Interviewer: How does a nanobody grip a strand edge where backbone groups and oily side chains lie among charges of both signs? That is the problem posed by sporulation protein YqfC from Halobacteroidaceae.

The target is: MSQDREFIEELKNKFAELFEMPKDTVLDAPRISMVGNMELTLENHRGIIEYTEDQVRIRINSGQVVISGAELIIADLTKQTVNIKGQIIDISFKF

The starting nanobody is: QVQLVESGGGLVQAGGSLRLSCAASGFTVRNVAMYWYRQAPGKEREWVAAIEALSDNTEYADSVKGRFTISRDNAKNTVYLQMNSLKPEDTAVYYCYVDKDSDYWGQGTQVTVSA

Modelled complex:
Amino acid sequence: MSQDREFIEELKNKFAELFEMPKDTVLDAPRISMVGNMELTLENHRGIIEYTEDQVRIRINSGQVVISGAELIIADLTKQTVNIKGQIIDISFKF
Amino acid sequence: QVQLVESGGGLVQAGGSLRLSCAASGFTVRNVAMYWYRQAPGKEREWVAAIEALSDNTEYADSVKGRFTISRDNAKNTVYLQMNSLKPEDTAVYYCYVDKDSDYWGQGTQVTVSA
Repeated sequence: MSQDREFIEELKNKFAELFEMPKDTVLDAPRISMVGNMELTLENHRGIIEYTEDQVRIRINSGQVVISGAELIIADLTKQTVNIKGQIIDISFKF
Repeated sequence: QVQLVESGGGLVQAGGSLRLSCAASGFTVRNVAMYWYRQAPGKEREWVAAIEALSDNTEYADSVKGRFTISRDNAKNTVYLQMNSLKPEDTAVYYCYVDKDSDYWGQGTQVTVSA
């Protein structure tokens, strides 16, 4: 499938555009912050796709963030921010 | 095992309304994003509506915005599509869909809108 190649071409185009983009466009990007491996906050999400005790899947502008672990809970959820607590083992991106 | 069963389709005149149901088993509908798709004869399956996990936030294809409403009843583990102001262009098989460890589709329910 050529989806990976299309994604790489989009990244190249985005890098060329970043030199000329307004800062408020960059502020809409997903931002992850963590306290150790026990708490994660993701800003600028596009909704929760799936929530289980061992996996939280979150839509972002460019794809998904997949947070894997144990005893995961969503401690807070707003339209812009999700806060996840538990034992976080892996963070992966699906573009 | 995940199962999705649609119901509520039928024949309706233009301007009418129908409510589709998607009864789910094998997972809790509150915890997974749920989607409606449709497929008209000779056309590719297209997205219609989505509802997020955990929240009541919804999204719609432009062609149905303002006429269709997706909702969920967590106690019945069921997702609905309320279709109002129906048009002949809405004629299709409607599918409930969830993306978990695999793609899961229901069997579909036929909606036919006569002029």

Designer: Every structure and binding effect here is computed, not measured. Numbering is sequential along each chain, without an antibody scheme. Mutations are always in the binder, and each mutant is compared with the reference, the best design so far.

Interviewer: Is complex formation favoured by Leu54 to Ile, Asp99 to Gly and Lys100 to Asn?

Designer: Strongly disfavoured, in the prediction. In the reference, Leu54 in CDR2 rests against target Ile48, Tyr51 and Leu77. In CDR3, Asp99 and Lys100 form salt bridges with target Arg57 and Glu50, respectively. The mutant loses both charges and has no reliable pose.

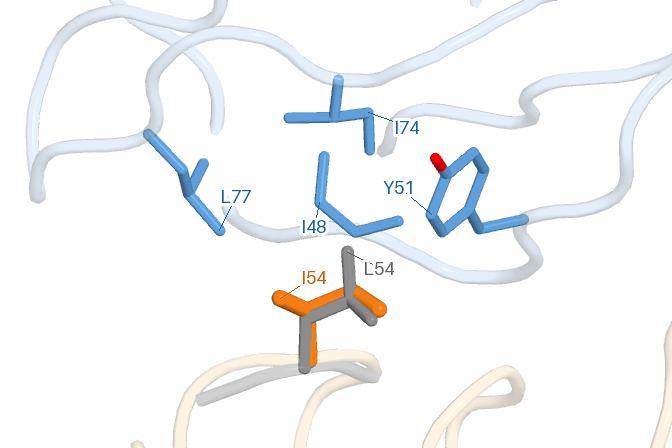
Leu54 to Ile, overlaid on the reference pose near target Ile48, Tyr51 and Leu77, with the old side chain gray, the new orange and target residues blue. In every panel, a dashed line is a polar contact in that particular model; a bond that most other predictions lack is treated as absent in the text.

Interviewer: True or false: Asn31 to Tyr, Asp99 to Arg and Lys100 to Arg strengthen binding.

Designer: False; predicted binding is far weaker. Asn31 in CDR1 normally pairs its backbone with target Tyr51, but no convincing complex forms. Arg99 would face target Arg57, so repulsion may contribute.

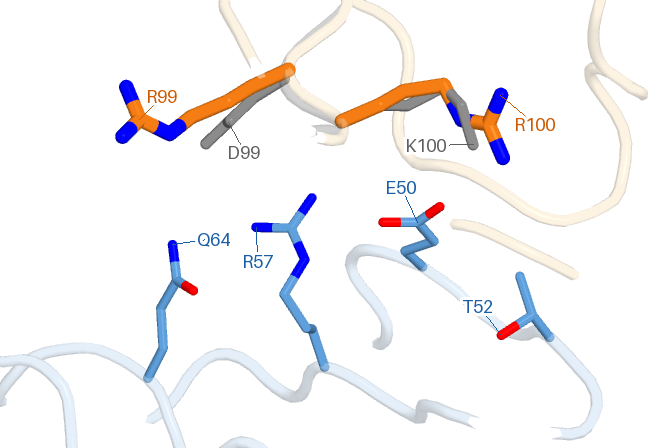
Asp99 to Arg and Lys100 to Arg, overlaid near target Glu50 and Arg57.

Interviewer: How would you classify the effect of Leu54 to Met with Asn57 to Thr?

Designer: Predicted binding decreases. Met54 keeps target Tyr51 but loses Ile48 and Leu77, while binder position 57 makes no lasting contact either way. Unbranched methionine may fill this hydrophobic patch less well.

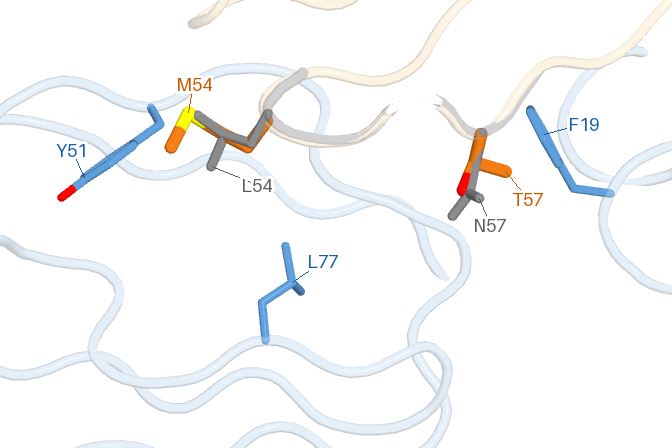
Leu54 to Met and Asn57 to Thr, with target Phe19, Tyr51 and Leu77.

Interviewer: Do Asn31 to Met and Ala53 to Ile favour the complex?

Designer: They are predicted to disfavour it heavily. The original residues make backbone hydrogen bonds to target Tyr51 and Ile48, respectively, and the mutant's placement is uncertain. Such pairing needs a close approach, which bulky Ile53 might obstruct.

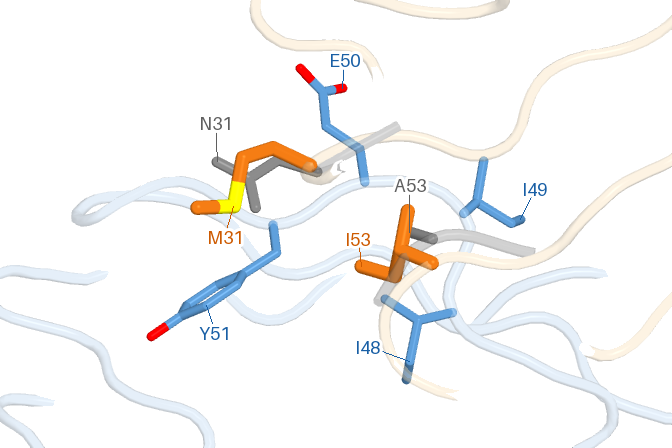
Ala53 to Ile and Asn31 to Met, overlaid near target Ile48 and Tyr51.

Interviewer: Is it true that Val32 to Gly with Asp99 to Leu improves binding?

Designer: No, modelled binding is much weaker. Val32 only grazes target Ile49 and Glu50, whereas Asp99 holds target Arg57 by a salt bridge and a backbone hydrogen bond. Leucine cannot replace the charge, glycine may loosen CDR1, and no dependable pose emerges.

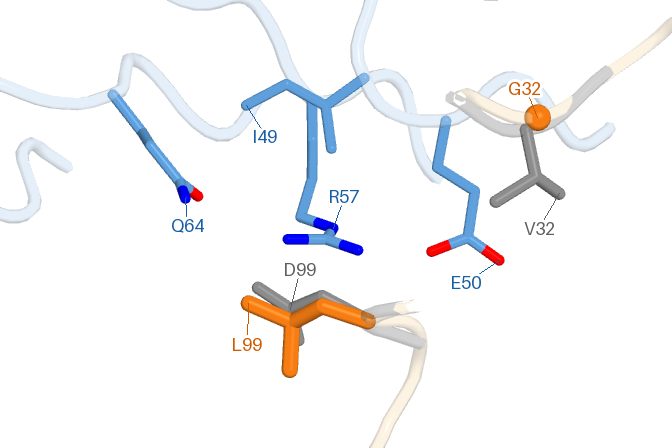
Asp99 to Leu and Val32 to Gly, overlaid near target Ile49, Glu50 and Arg57.

Interviewer: With Leu54 to Val and Asp99 to Glu, does binding rise, fall or hold?

Designer: It is predicted to hold about level, so the reference stays. Glu99 preserves the bonds to target Arg57, and Val54 retains target Tyr51 and Leu77 but not Ile48. The pose shifts, bringing binder Ala53 against target Ile49 and binder Glu59 into a salt bridge with target Arg59. Gains and losses may cancel.

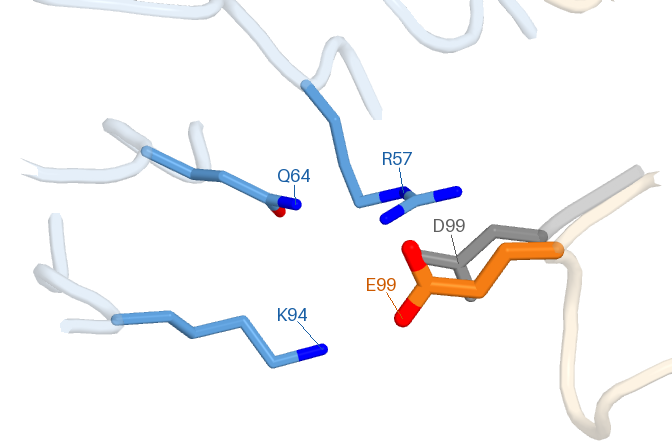
Asp99 to Glu, with target Arg57, Gln64 and Lys94.

Interviewer: Is association favoured by Ala33 to Arg, Tyr35 to Asp and Ala53 to Tyr?

Designer: It is computed to be strongly disfavoured. In the reference, the alanines lie against target Ile49 and Ile48, and Tyr35 hydrogen-bonds to target Arg59. The mutant finds no clear position, perhaps because large side chains crowd the paired backbones.

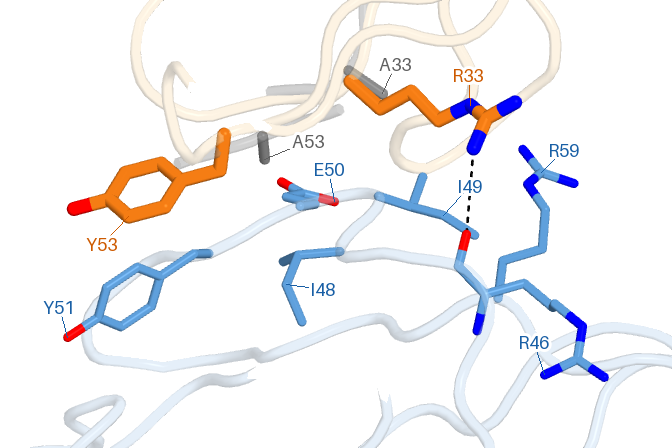
Ala33 to Arg and Ala53 to Tyr, with target Ile48, Ile49 and Arg59.

Interviewer: True or false: Arg30 to Gly, Asn31 to Leu and Asp99 to Ala tighten binding.

Designer: False; expected binding drops sharply. Arg30 has no stable contact to lose, but Asn31 adjoins target Tyr51, and Ala99 cannot form the salt bridge to target Arg57. Without a trustworthy pose, their shares are unclear.

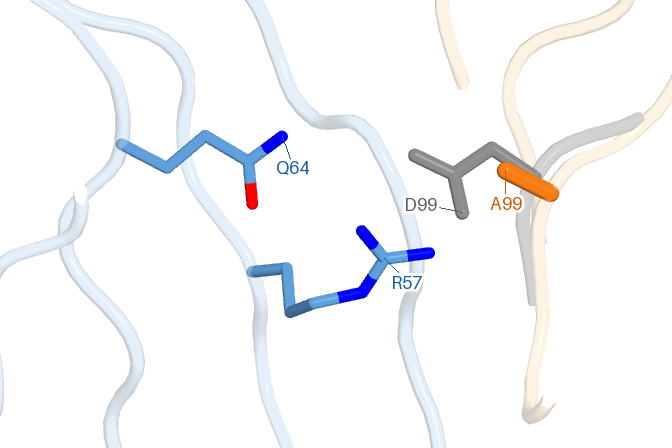
Asp99 to Ala, overlaid near target Arg57 and Gln64.

Interviewer: How do you class Ala33 to Ile with Asp99 to Ser?

Designer: As a large predicted decrease. No credible pose remains. Serine is polar but lacks the charge that suits target Arg57, and isoleucine, branching close to the backbone, may disturb pairing with target Ile49.

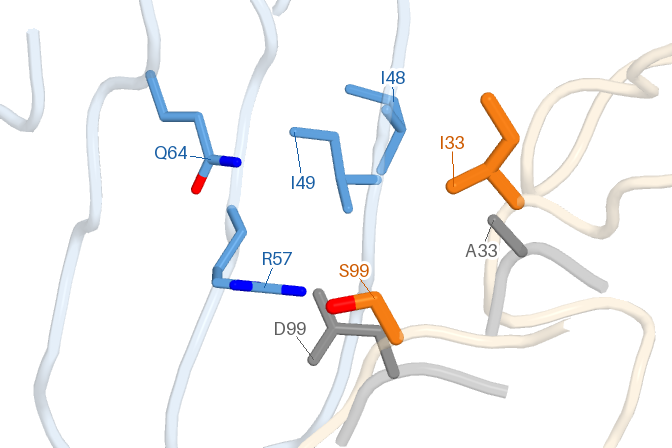
Ala33 to Ile and Asp99 to Ser, with target Ile49 and Arg57.

Interviewer: Do Tyr35 to Ser, Asn57 to Ile and Asp99 to Thr favour or disfavour the complex?

Designer: The prediction disfavours it greatly. Binder Asn57 has no regular partner, but the other mutations remove groups bonded to target Arg59 and Arg57. Docking is again unresolved, as in every mutant so far without an acid at 99.

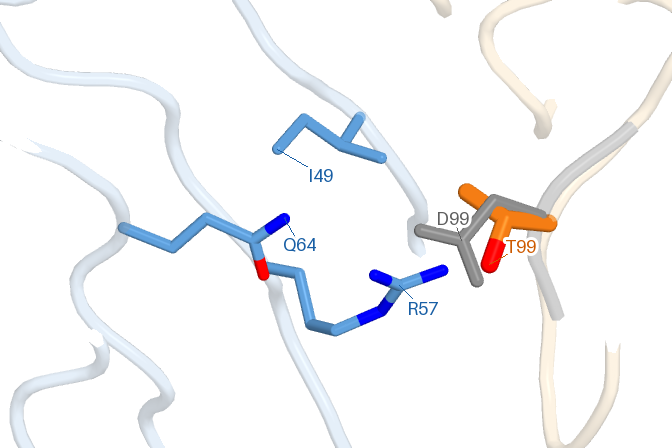
Asp99 to Thr, overlaid near target Ile49, Arg57 and Gln64.

Interviewer: Would it be true to say Val32 to Tyr, Asp56 to Ser and Asp99 to Glu strengthen binding?

Designer: True, predicted binding improves, and this becomes the reference. Where valine merely brushed target Glu50, Tyr32 lies against it and forms a hydrogen bond. The longer Glu99 keeps target Arg57 and also reaches target Lys94. Position 56 remains without steady contact, and binder Lys100 loses target Glu50 as the pose shifts. Glu99 brought no net gain alongside Val54, so Tyr32 may matter, though nothing isolates it.

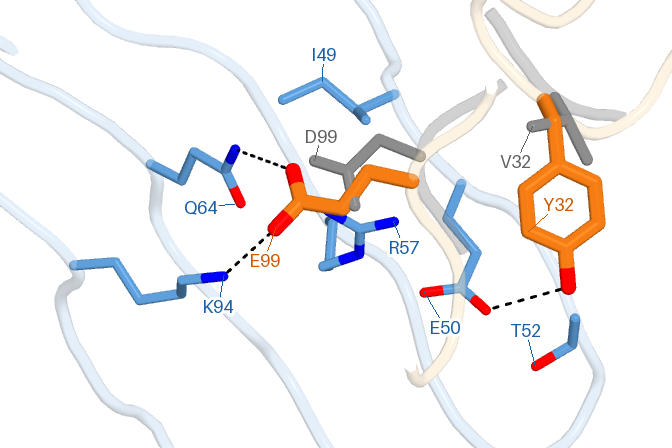
Asp99 to Glu and Val32 to Tyr, with target Glu50, Arg57 and Lys94.

Interviewer: Is binding increased, decreased or unchanged by Asn31 to Ser with Ala33 to Val?

Designer: Greatly decreased, by computation. Both positions normally pair with the target backbone, at Tyr51 and Ile49, and the mutant has no assured pose. Valine branches like isoleucine and may fit poorly at 33, though Ser31 could contribute.

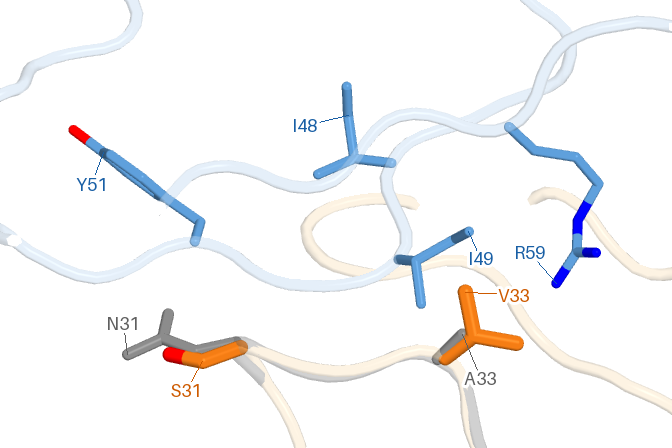
Ala33 to Val and Asn31 to Ser, overlaid near target Ile49 and Tyr51.

Interviewer: Is complex formation helped by Tyr32 to Ile and Glu99 to Asp?

Designer: It is predicted to suffer. Ile32 touches target Glu50 without hydrogen-bonding, and the shorter Asp99 keeps target Arg57 but misses Lys94. The pose shifts and binder Lys100 regains target Glu50, apparently without making up the difference.

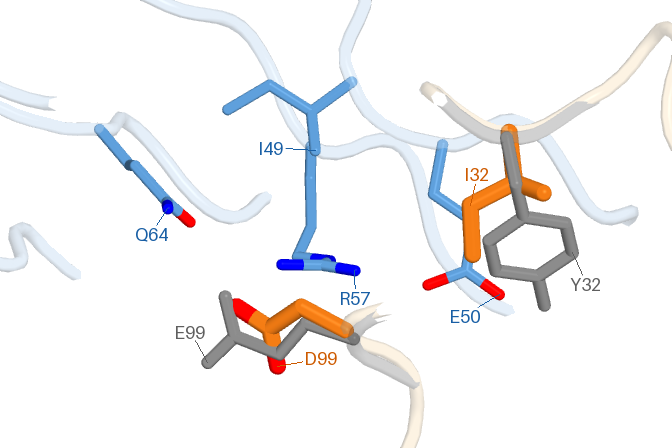
Glu99 to Asp and Tyr32 to Ile, with target Glu50 and Arg57.

Interviewer: True or false: Asn31 to Gly with Tyr32 to His strengthens binding.

Designer: False; modelled binding is far weaker, and the arrangement is uncertain. Histidine may not reach target Glu50 as tyrosine does, and flexible glycine may unsettle the backbone pairing with target Tyr51.

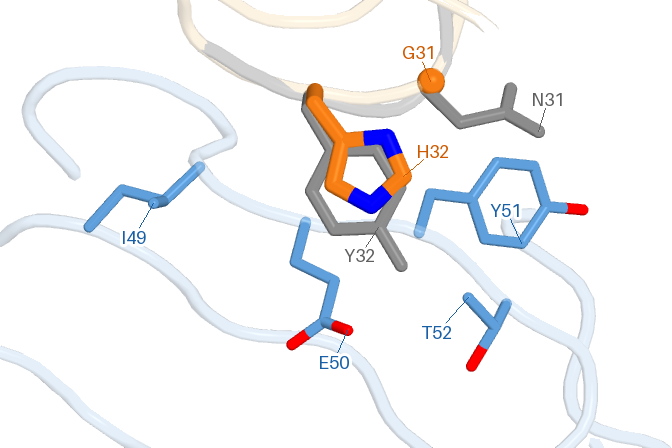
Tyr32 to His and Asn31 to Gly, overlaid near target Glu50 and Tyr51.

Interviewer: How would you classify Glu52 to Tyr with Asn57 to Asp?

Designer: Predicted binding increases, and both mutations join the reference. Glu52 touches only target Gly47; Tyr52 also leans on target Arg59 and hydrogen-bonds to it, a natural pairing of ring and guanidinium. Binder position 57 still shows no persistent contact. In the shifted pose, binder Arg45 meets target Phe7, though Leu54 leaves target Ile48 and binder Glu44 nears the like-charged target Glu10.

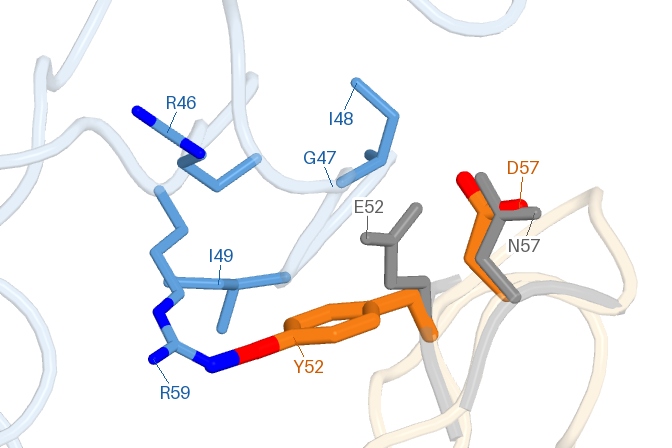
Glu52 to Tyr and Asn57 to Asp, with target Arg46, Gly47 and Arg59.

Interviewer: Do Asn31 to Gln, Ala33 to Leu and Glu59 to Val favour the complex?

Designer: They disfavour it in the prediction. The backbone bonds survive, Leu33 reaches target Phe15, and Val59 touches target Phe15 and Phe19. However, Gln31 loses the packing that Asn31 now has on target Tyr51, and binder position 59 gives up its salt bridge to target Arg59. The added hydrophobic contact does not seem to compensate.

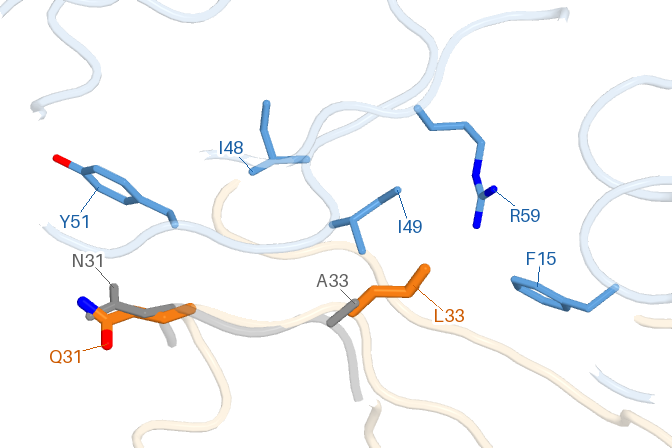
Ala33 to Leu and Asn31 to Gln, with target Phe15, Ile49 and Tyr51.

Interviewer: True or false: Asn31 to Tyr with Tyr35 to Asp strengthens binding.

Designer: True; computed binding improves, giving a new reference. Tyr31 keeps the backbone bond and packing with target Tyr51, while Asp35 gives up only a glancing touch on target Ile49. The pose shifts, so binder Tyr52 and Glu59 engage target Arg46, and the Glu44 and Arg45 contacts disappear. That rearrangement may explain the gain better than the mutated residues' own contacts. Both mutations appeared earlier in much poorer mutants, so context matters.

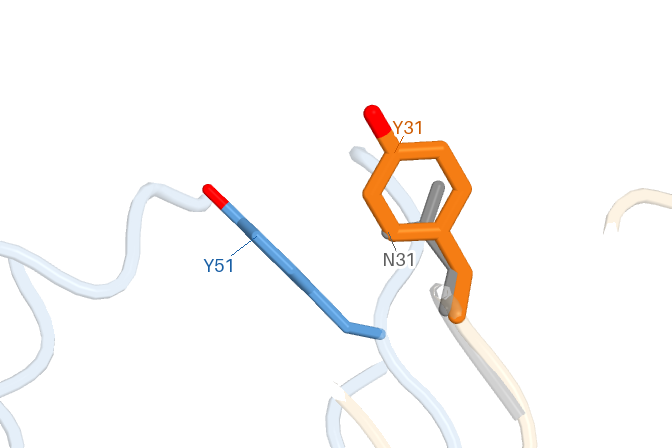
Asn31 to Tyr, with target Tyr51.

Interviewer: Do Tyr31 to Arg, Tyr52 to Glu and Asp101 to Asn raise binding, lower it or leave it alone?

Designer: They are predicted to lower it greatly. Arg31 hydrogen-bonds to the backbone of target Tyr51 but loses the packing. Glu52 forms a salt bridge with target Arg59, yet no longer packs against it or Arg46, and binder Glu59 loses target Arg46 too. Position 101 has no consistent contact. Charge appears a poor substitute for these rings.

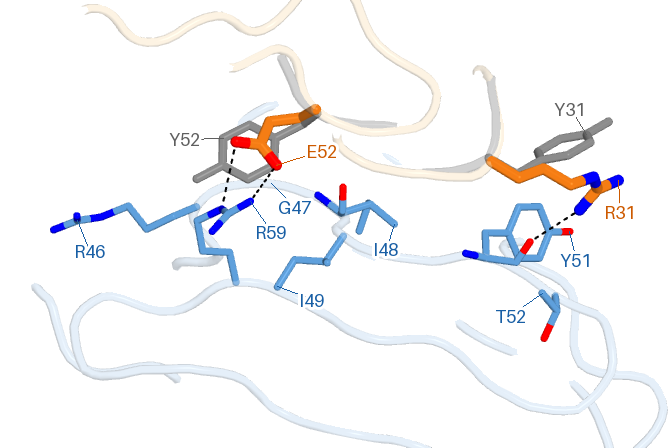
Tyr52 to Glu and Tyr31 to Arg, with target Arg46, Tyr51 and Arg59.

Interviewer: Which design is best overall?

Designer: The current reference, carrying Tyr31, Tyr32, Asp35, Tyr52, Ser56, Asp57 and Glu99. It has a confident modelled interface and is predicted to bind far better than the start.

Its sequence is: QVQLVESGGGLVQAGGSLRLSCAASGFTVRYYAMDWYRQAPGKEREWVAAIYALSSDTEYADSVKGRFTISRDNAKNTVYLQMNSLKPEDTAVYYCYVEKDSDYWGQGTQVTVSA

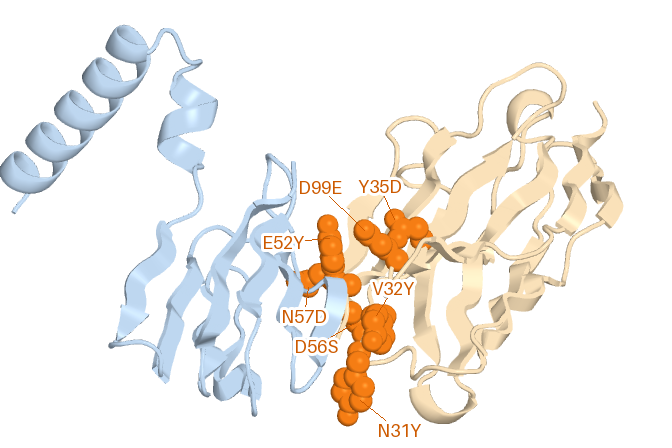
The final complex, with the target pale blue, the binder pale orange and side chains that differ from the start as orange spheres.

Interviewer: What does this target want from a binder?

Designer: The predictions favour backbone pairing from binder positions 31, 33 and 53 to target Tyr51, Ile49 and Ile48, with small alanines at 33 and 53. Around that, they favour tyrosines at 31, 32 and 52, against target Tyr51, Glu50 and the Arg46 and Arg59 pair, respectively, with Leu54 covering target Tyr51 and Leu77.

Acids meet the target's positive charges. In the final model, binder Glu99 bridges to target Arg57 and Lys94 and hydrogen-bonds to Gln64, while binder Glu59 pairs with target Arg46 and binder Asp57 with target Lys79.

The predictions argue against losing the acid at 99, enlarging the alanines or trading away the tyrosines at 31, 32 and 52. Since the mutations always come in groups, each single preference remains an inference.